Student: Which surface does this nanobody cover on its target, a peptidoglycan-binding domain-containing protein from an unclassified Nostoc?

Target: MNRFNGLQLGDSGLRVKQLQQQLKDIGLYTDAIDGKLSESVKNAIVNFQTSKKMQADGIVGIKTWVALLWI

Starting nanobody: DVQLVESGGGLVQAGGSLRLSCAASGFTFSDYIMYWGRQAPGKGREWVSGISGDSSETAYASSVKGRFTISRDNAKNTLYLQMNNLKPEDTALYYCVKLNLYDDESSPKYKPTLYWGQGTQVTVSS

The predicted pose of the binder on its target:
């Protein structure tokens, strides 16, 4: 099974919790770290992607992870 | 413990080609997104390319798209970067980078990180 298909609306689990934590750390997500990729999480992803001049599709794949973490 | 060892850098003329390798150990290589990054003198670290665990997705920075090709061989635990039509602005220390995601809920933090190799120098002369 491919372990990486891009996190998107409706996904759940540990990797969503990790995404939520990162979005909270940068100030774009304020709700609970519940591991559910809800509309509020999707909106935070889209806002982040827009701020970085990326394709704002609400999907966290290779490019969005690097933008979130690259220091 | 995780180790990433880059090789294949060197001095090359503009327009030339190089192939970088990264030998990975200490983790299940096929489970992780891998990246190439680079740092030119006097500049910050720049994302170059990324590849999913099963190679089904790849992505490139706009500055290298069409010239660089990322690949991996999961049987050999090796990440590759084929660099063609090299330009002086490609001069940098090139790093193999692993996306660290927690695999279990025992961690008190859910913070993802990047794990960087030591780098291999690429110098492109005009």
């Amino acid at each position: 099974m491919n372990r990486f298909n891009g996190l998107q609306l409706g996904d759940s689990g540990l990797r969503v919790k990790q995404l939520q934590q990162q979005l909270k750390d940068i100030g774009l997500y304020t709700d609970a770290i519940d591991g559910k990729l809800s509309e509020s999480v999707k909106n935070a992803i889209v806002n982040f992607q827009t701020s970085k001049k990326m394709q704002a599709d609400g999907i966290v794949g290779i490019k969005t992870w690097v933008a979130l973490l690259w220091i | 413990d995780v180790q990433l060892v880059e090789s294949g850098g060197g001095l090359v003329q503009a327009g030339g080609s190089l192939r970088l390798s990264c030998a990975a150990s200490g983790f299940t290589f096929s489970d992780y997104i891998m990246y190439w990054g680079r740092q030119a003198p006097g500049k910050g670290r720049e994302w170059v390319s990324g590849i999913s665990g099963d190679s089904s997705e790849t992505a490139y920075a706009s500055s290298v798209k069409g010239r660089f090709t990322i690949s991996r061989d999961n049987a050999k635990n090796t990440l590759y970067l084929q660099m063609n039509n090299l330009k002086p602005e490609d001069t940098a220390l090139y790093y193999c980078v692993k996306l660290n995601l927690y695999d279990d809920e025992s961690s008190p933090k859910y913070k993802p990180t990047l794990y960087w190799g030591q780098g291999t120098q690429v110098t492109v002369s005009s």

Tutor: It covers two helical stretches and nearby loops. The target's I62, W65, V66, L69 and W70 form a hydrophobic patch, beside a polar strip of R15, K17, Q18, Q22 and D25. Numbering is sequential along each chain, not an antibody scheme. All structures and binding effects here are predictions from computer models, not measurements.

Student: What happens with I33->D/G53->P/P112->F in the nanobody?

Tutor: Predicted binding is essentially unchanged, so the starting design remains the running best. In CDR1, D33 trades contact with target F4 for a salt bridge to R15. In CDR2, P53 reaches F4, while F112 in CDR3 keeps proline's partners. The pose shifts and binder Y35 loses its hydrogen bond to the target's I62 backbone, so gains and losses may cancel.

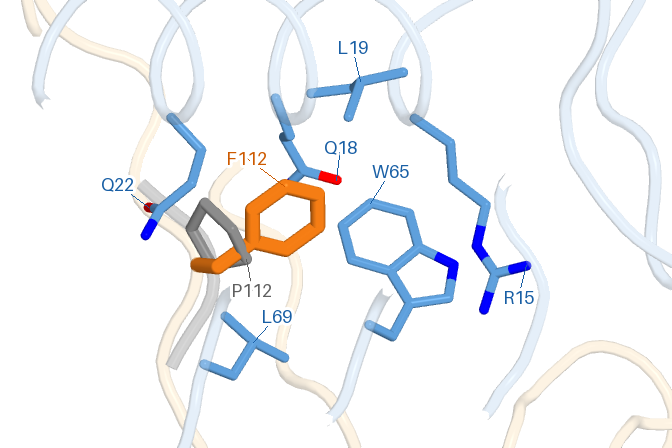
P112->F near target Q18, Q22, W65 and L69, with the old side chain gray, the new one orange and target residues blue. These views use one predicted model apiece and draw its polar contacts as dashes; the text counts only contacts that most of the models share.

Student: And D54->S, in CDR2?

Tutor: The predicted effect is neutral, and the swap is not kept. Aspartate hydrogen-bonds to target N2, whereas serine only grazes it, suggesting that this bond contributes little.

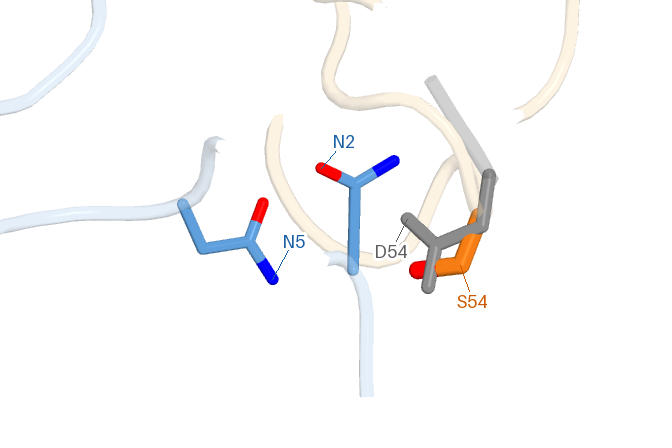
D54->S beside target N2 and N5.

Student: What about I33->Y/S107->E/Y110->H?

Tutor: The modelled interface improves, making this the running best. Isoleucine 33 touched target F4 and I62; tyrosine lies against G61, I62 and W65 and hydrogen-bonds to the G6 backbone. In CDR3, H110 gives up most of tyrosine's contact around target L14, K17 and Q18, and position 107 has no steady partner either way. Y33's ring and hydroxyl are a plausible source of the gain, but the swaps come together.

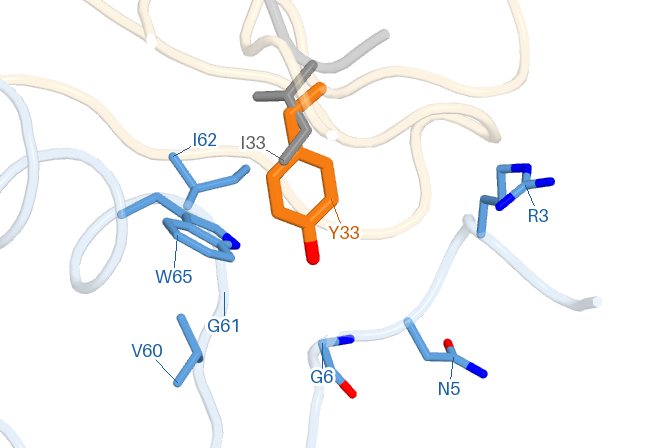
I33->Y among target G6, G61, I62 and W65.

Student: How does K111->N fare in CDR3?

Tutor: Predicted binding is reduced, so lysine stays. Its salt bridge to target D25 disappears, and the shorter, neutral asparagine finds no lasting partner. Binder residues 33, 35 and 102 also lose hydrogen bonds, so the charge pair may help position the whole nanobody.

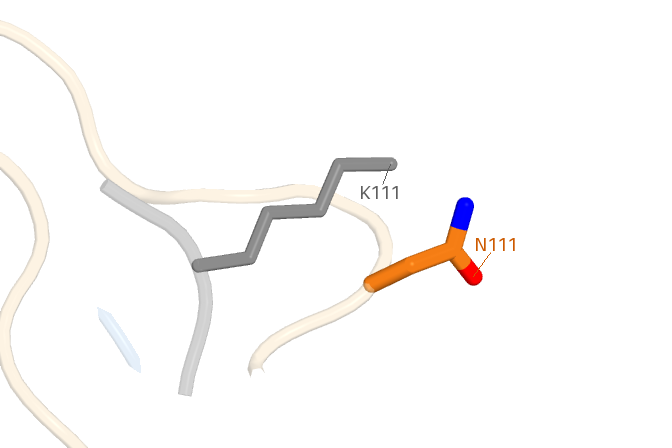
K111->N, with the old binder laid onto the new pose and no target residue close enough to draw.

Student: What does Y102->G do in the same loop?

Tutor: The predicted effect is positive, and this becomes the running best. Tyrosine's contact with target Q18 goes, but the hydrogen bond from the binder's backbone to Q18 survives. The backbone seems to be the useful part, and glycine may let it settle more comfortably.

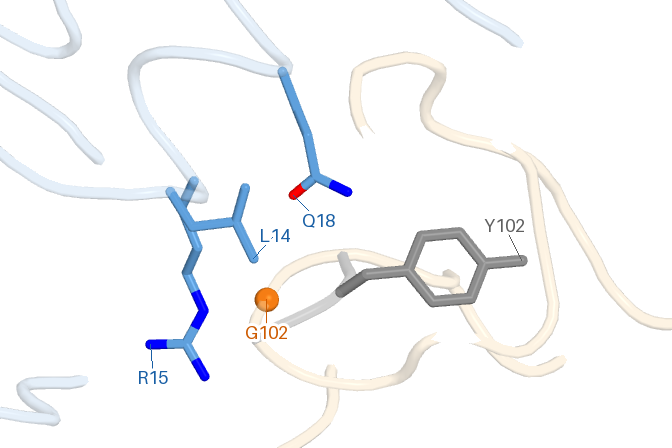
Y102->G near target L14, R15 and Q18.

Student: Suppose CDR3 takes L99->M/L101->Y.

Tutor: The modelled interface deteriorates sharply, and both leucines stay. M99 adds target L69 to its W65 contact. Y101 keeps R15 and Q18 and gains a backbone hydrogen bond to Q18, but loses W65. Binder Y35 and G102 lose their hydrogen bonds. The new shapes may fit poorly around W65, though neither swap is isolated.

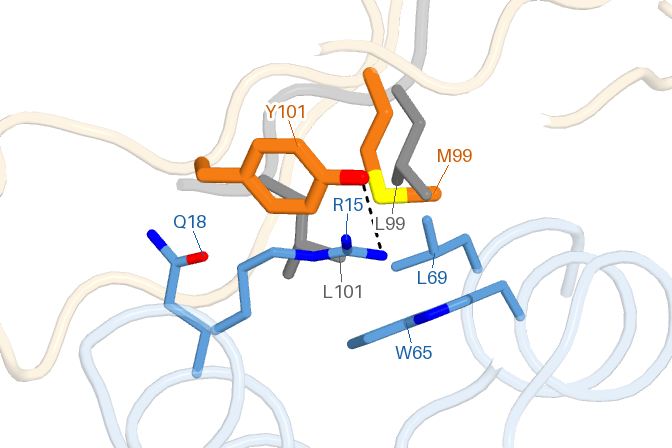
L99->M/L101->Y with target R15, Q18, W65 and L69.

Student: And A59->Y/K111->R/P112->L?

Tutor: Predicted binding is greatly reduced, so none is kept. R111 preserves the bridge to target D25 and adds Q21, while L112 adds F4 to proline's contacts. In CDR2, however, Y59 loses alanine's contact with target K63, as does the binder's framework W47, and Y35's hydrogen bond goes. Crowding at 59 is one possible cause.

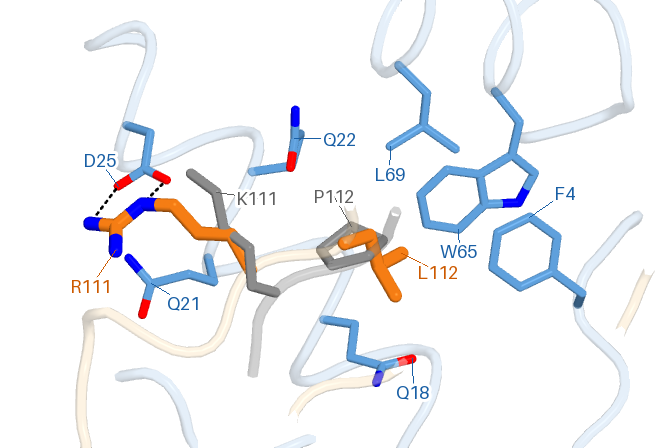
K111->R/P112->L near target F4, Q21, D25, W65 and L69.

Student: What comes of Y33->I/G102->P/H110->Y?

Tutor: The predicted effect is strongly negative, and the running best stands. Y110 touches more of the target, but I33 loses target G61 and W65, and P102 loses the backbone hydrogen bond to Q18. Proline has no amide hydrogen and restricts the backbone, which could matter here, although the blame cannot be divided.

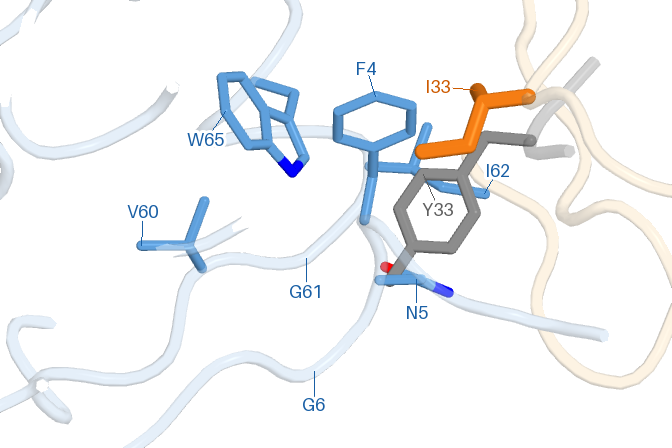
Y33->I near target F4, N5, G61, I62 and W65.

Student: How about S52->W, in CDR2?

Tutor: The modelled interface deteriorates markedly, so serine stays. It only brushed target F4 and I62, whereas tryptophan presses against both, plus N2 and R3. The pose shifts, binder Y33 leaves target G61 and W65, and Y35 loses its hydrogen bond. The large ring probably wins its contacts by displacing its neighbors.

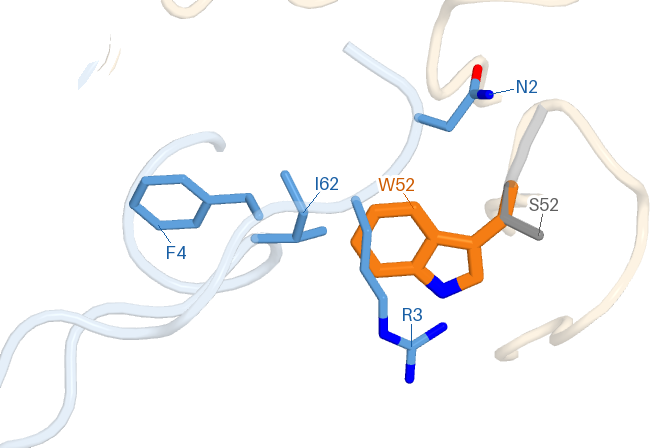
S52->W with target N2, R3, F4 and I62, the old binder laid onto the new pose.

Student: And Y32->P, in CDR1?

Tutor: Predicted binding is about the same, and the swap is not adopted. Tyrosine scarcely reaches target F4 and proline has no steady contact, so there seems little to lose.

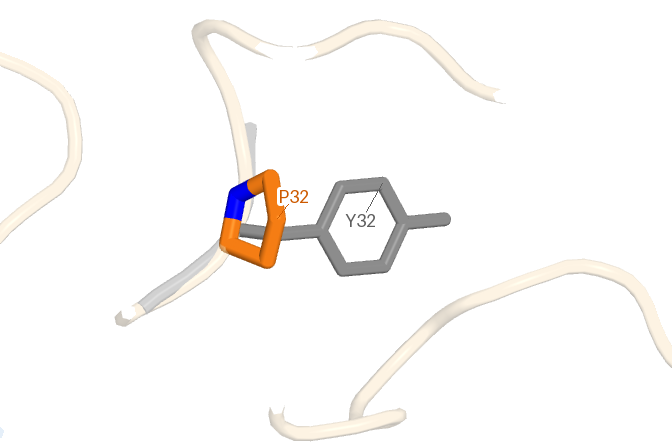
Y32->P, with no target residue close enough to draw.

Student: What follows from Y33->L/E57->Q?

Tutor: The predicted effect is negative, so both are dropped. Of tyrosine's partners, L33 keeps only target W65. In CDR2, E57 lay against target G61 and I62 and hydrogen-bonded to the I62 backbone; glutamine touches N5 instead. Both swaps withdraw from I62, and either could explain the loss.

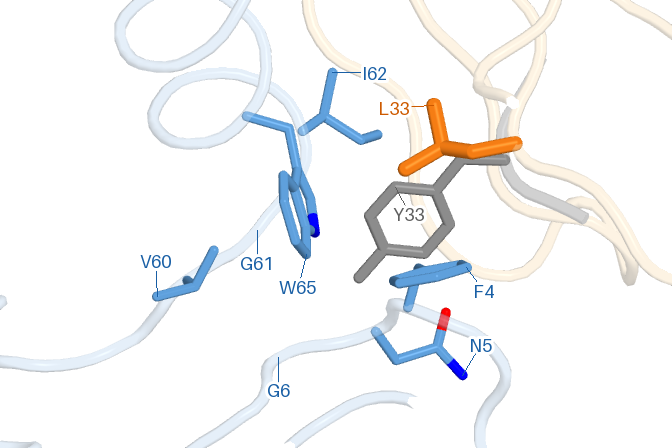
L33 replacing tyrosine in Y33->L, near target F4, G61, I62 and W65.

Student: What does L101->Q do alone?

Tutor: Predicted binding is reduced, and leucine stays. Glutamine keeps target R15, Q18 and W65 and even adds a hydrogen bond to the R15 backbone, so the contacts alone don't explain it. Burying a polar amide beside W65 may cost more than the bond repays.

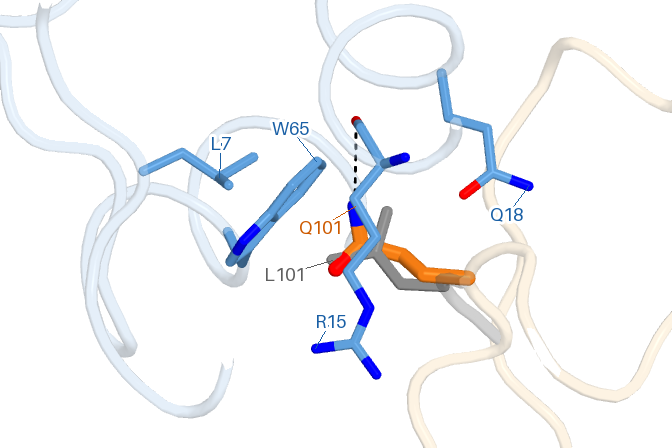
L101->Q among target R15, Q18 and W65.

Student: How does D31->N/G53->P turn out?

Tutor: The modelled interface improves, and both swaps join the running best. In CDR1, N31 gives up a backbone hydrogen bond to target R15, but P53 rests against F4, which glycine only skimmed. Elsewhere, the binder's N100 backbone gains a hydrogen bond to target Q18, and K111 gains one to Q22. Proline may steady CDR2, though it also appeared in an earlier neutral variant.

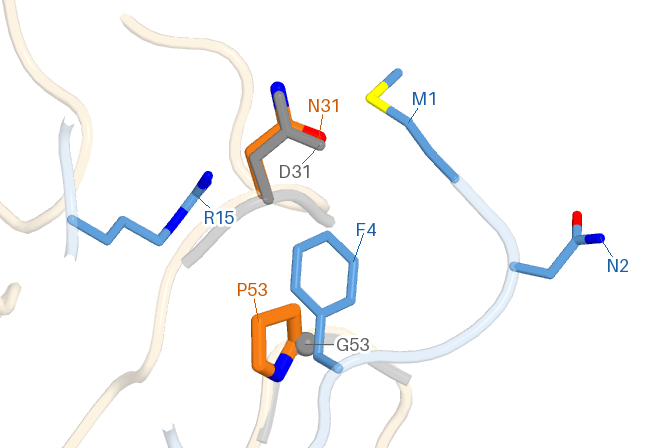
D31->N/G53->P near target N2, F4 and R15.

Student: And Y35->R, in CDR1?

Tutor: The predicted effect is severely negative, so tyrosine stays. Its ring lies against target I62, V66 and W70 while it hydrogen-bonds to the I62 backbone. With arginine the model finds no reliable binding arrangement, so the new contacts are unknown. A charge is probably unwelcome on this hydrophobic patch.

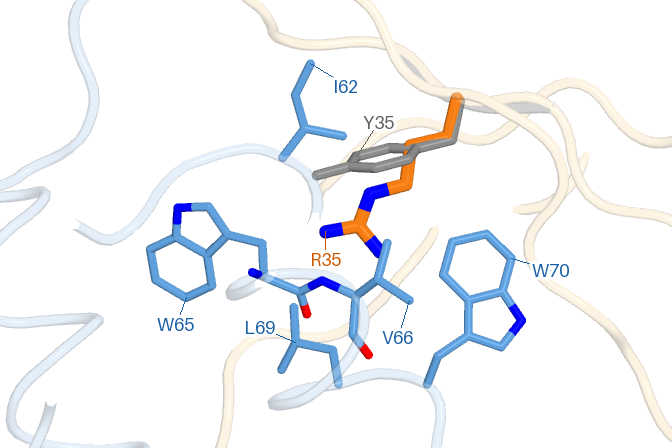
Y35->R laid onto the earlier design's pose, with target I62, V66 and W70.

Student: What about N31->D/H110->Y?

Tutor: Predicted binding is effectively unchanged, and the running best stays. Either residue at 31 makes only glancing contact. Y110 adds target L14, Q21 and I33 to histidine's K17 and Q18, and hydrogen-bonds to K17, without a net benefit. Since both swaps are reversions, this hints that Y33 and P53 matter more than the swaps that accompanied them.

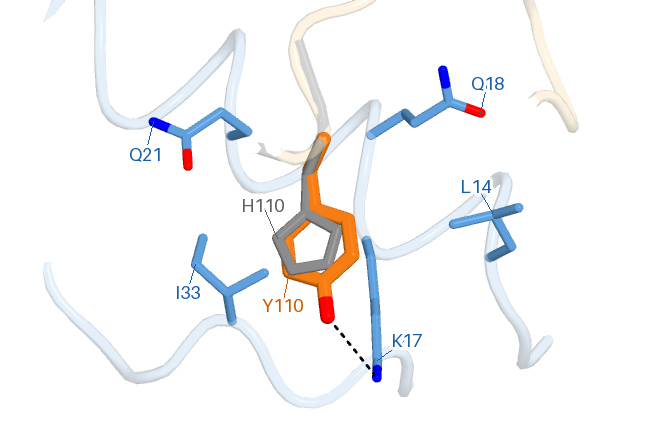
H110->Y beside target L14, K17, Q18, Q21 and I33.

Student: What happens with Y35->I/P53->W/G102->Y?

Tutor: The modelled interface deteriorates substantially, and nothing carries forward. Binder I35 keeps target V66 and W70 but loses I62, hydrogen bond included. W53 touches target R3 instead of F4. Y102 keeps its backbone bond to Q18, while neighboring N100 loses its own. Any of these could contribute.

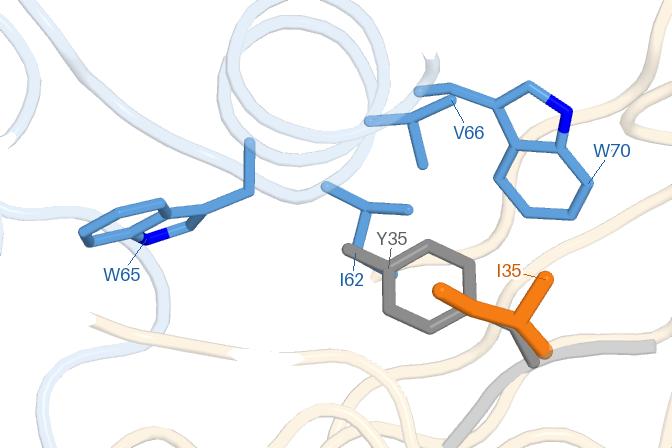
Y35->I near target I62, V66 and W70.

Student: And G102->D alone?

Tutor: Predicted binding is much reduced, so glycine stays. Aspartate touches target L14 and Q18, with backbone hydrogen bonds to R15 and Q18. Yet binder N100 loses its bond to Q18, H110 leaves K17, and K111 loses Q22. As with tyrosine, a side chain here may disturb how the rest of CDR3 sits.

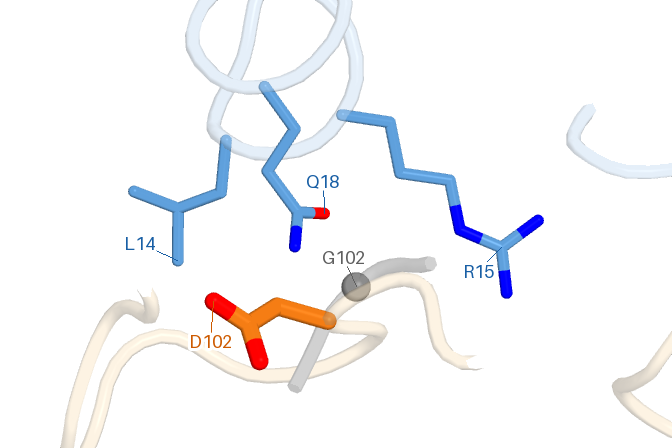
G102->D with target L14, R15 and Q18.

Student: What is the effect of A59->L?

Tutor: The predicted effect is heavily negative, and alanine stays. Leucine adds target V66 to I62 and K63, but binder Y35 loses its hydrogen bond and W47 loses K63. The variant with tyrosine at 59 shows those same losses, suggesting that there is room only for a small residue.

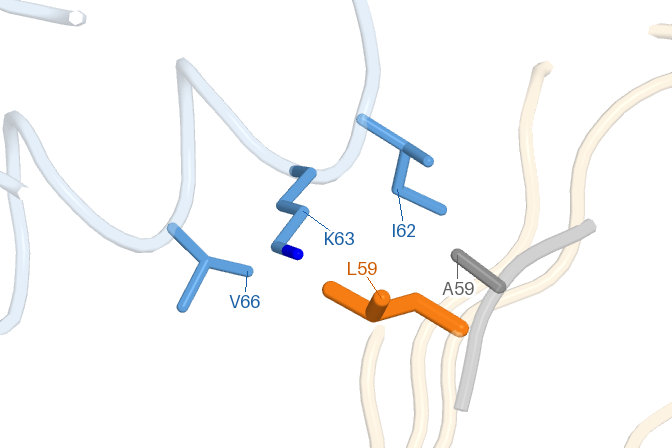
A59->L against target I62, K63 and V66.

Student: Which design is best overall?

Tutor: It carries D31->N/I33->Y/G53->P/Y102->G/S107->E/Y110->H. Predicted binding is greatly improved over the start, and the interface is modelled with confidence.

Final nanobody: DVQLVESGGGLVQAGGSLRLSCAASGFTFSNYYMYWGRQAPGKGREWVSGISPDSSETAYASSVKGRFTISRDNAKNTLYLQMNNLKPEDTALYYCVKLNLGDDESEPKHKPTLYWGQGTQVTVSS

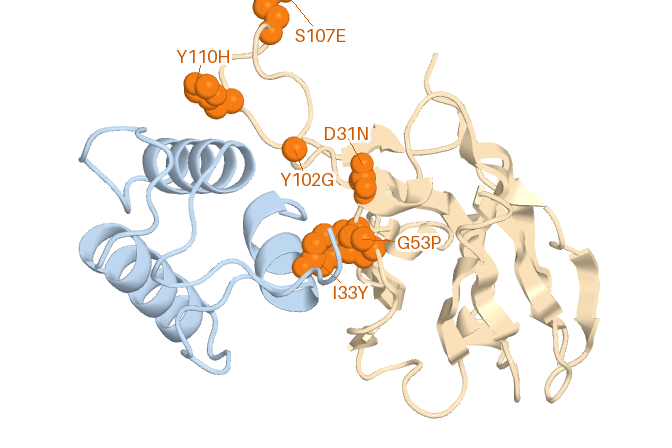
The whole final complex, target pale blue and binder pale orange, with side chains that differ from the start as orange spheres.

Student: So what does this target want from a binder?

Tutor: The predictions favor aromatic and aliphatic cover for its hydrophobic patch. Binder Y35 supplies both a ring and a hydrogen bond at target I62, supported by Y33 and E57. Binder W47, V97, L114 and W116 surround target W70, though they are never varied, while L99, L101 and P112 meet W65. Proline at 53 appears to suit target F4.

Along the polar strip, they favor glycine at binder position 102, backbone hydrogen bonds to target Q18, and a long positive side chain at 111 facing D25. Binder positions 32 and 54 look tolerant, and 31 and 110 may be too.

They disfavor bulk at binder positions 52 and 59, a charge at 35, a polar replacement for L101, and the side chains tried at 102. Extra contacts tend not to help predicted binding when they disturb the existing ones around target I62 and Q18.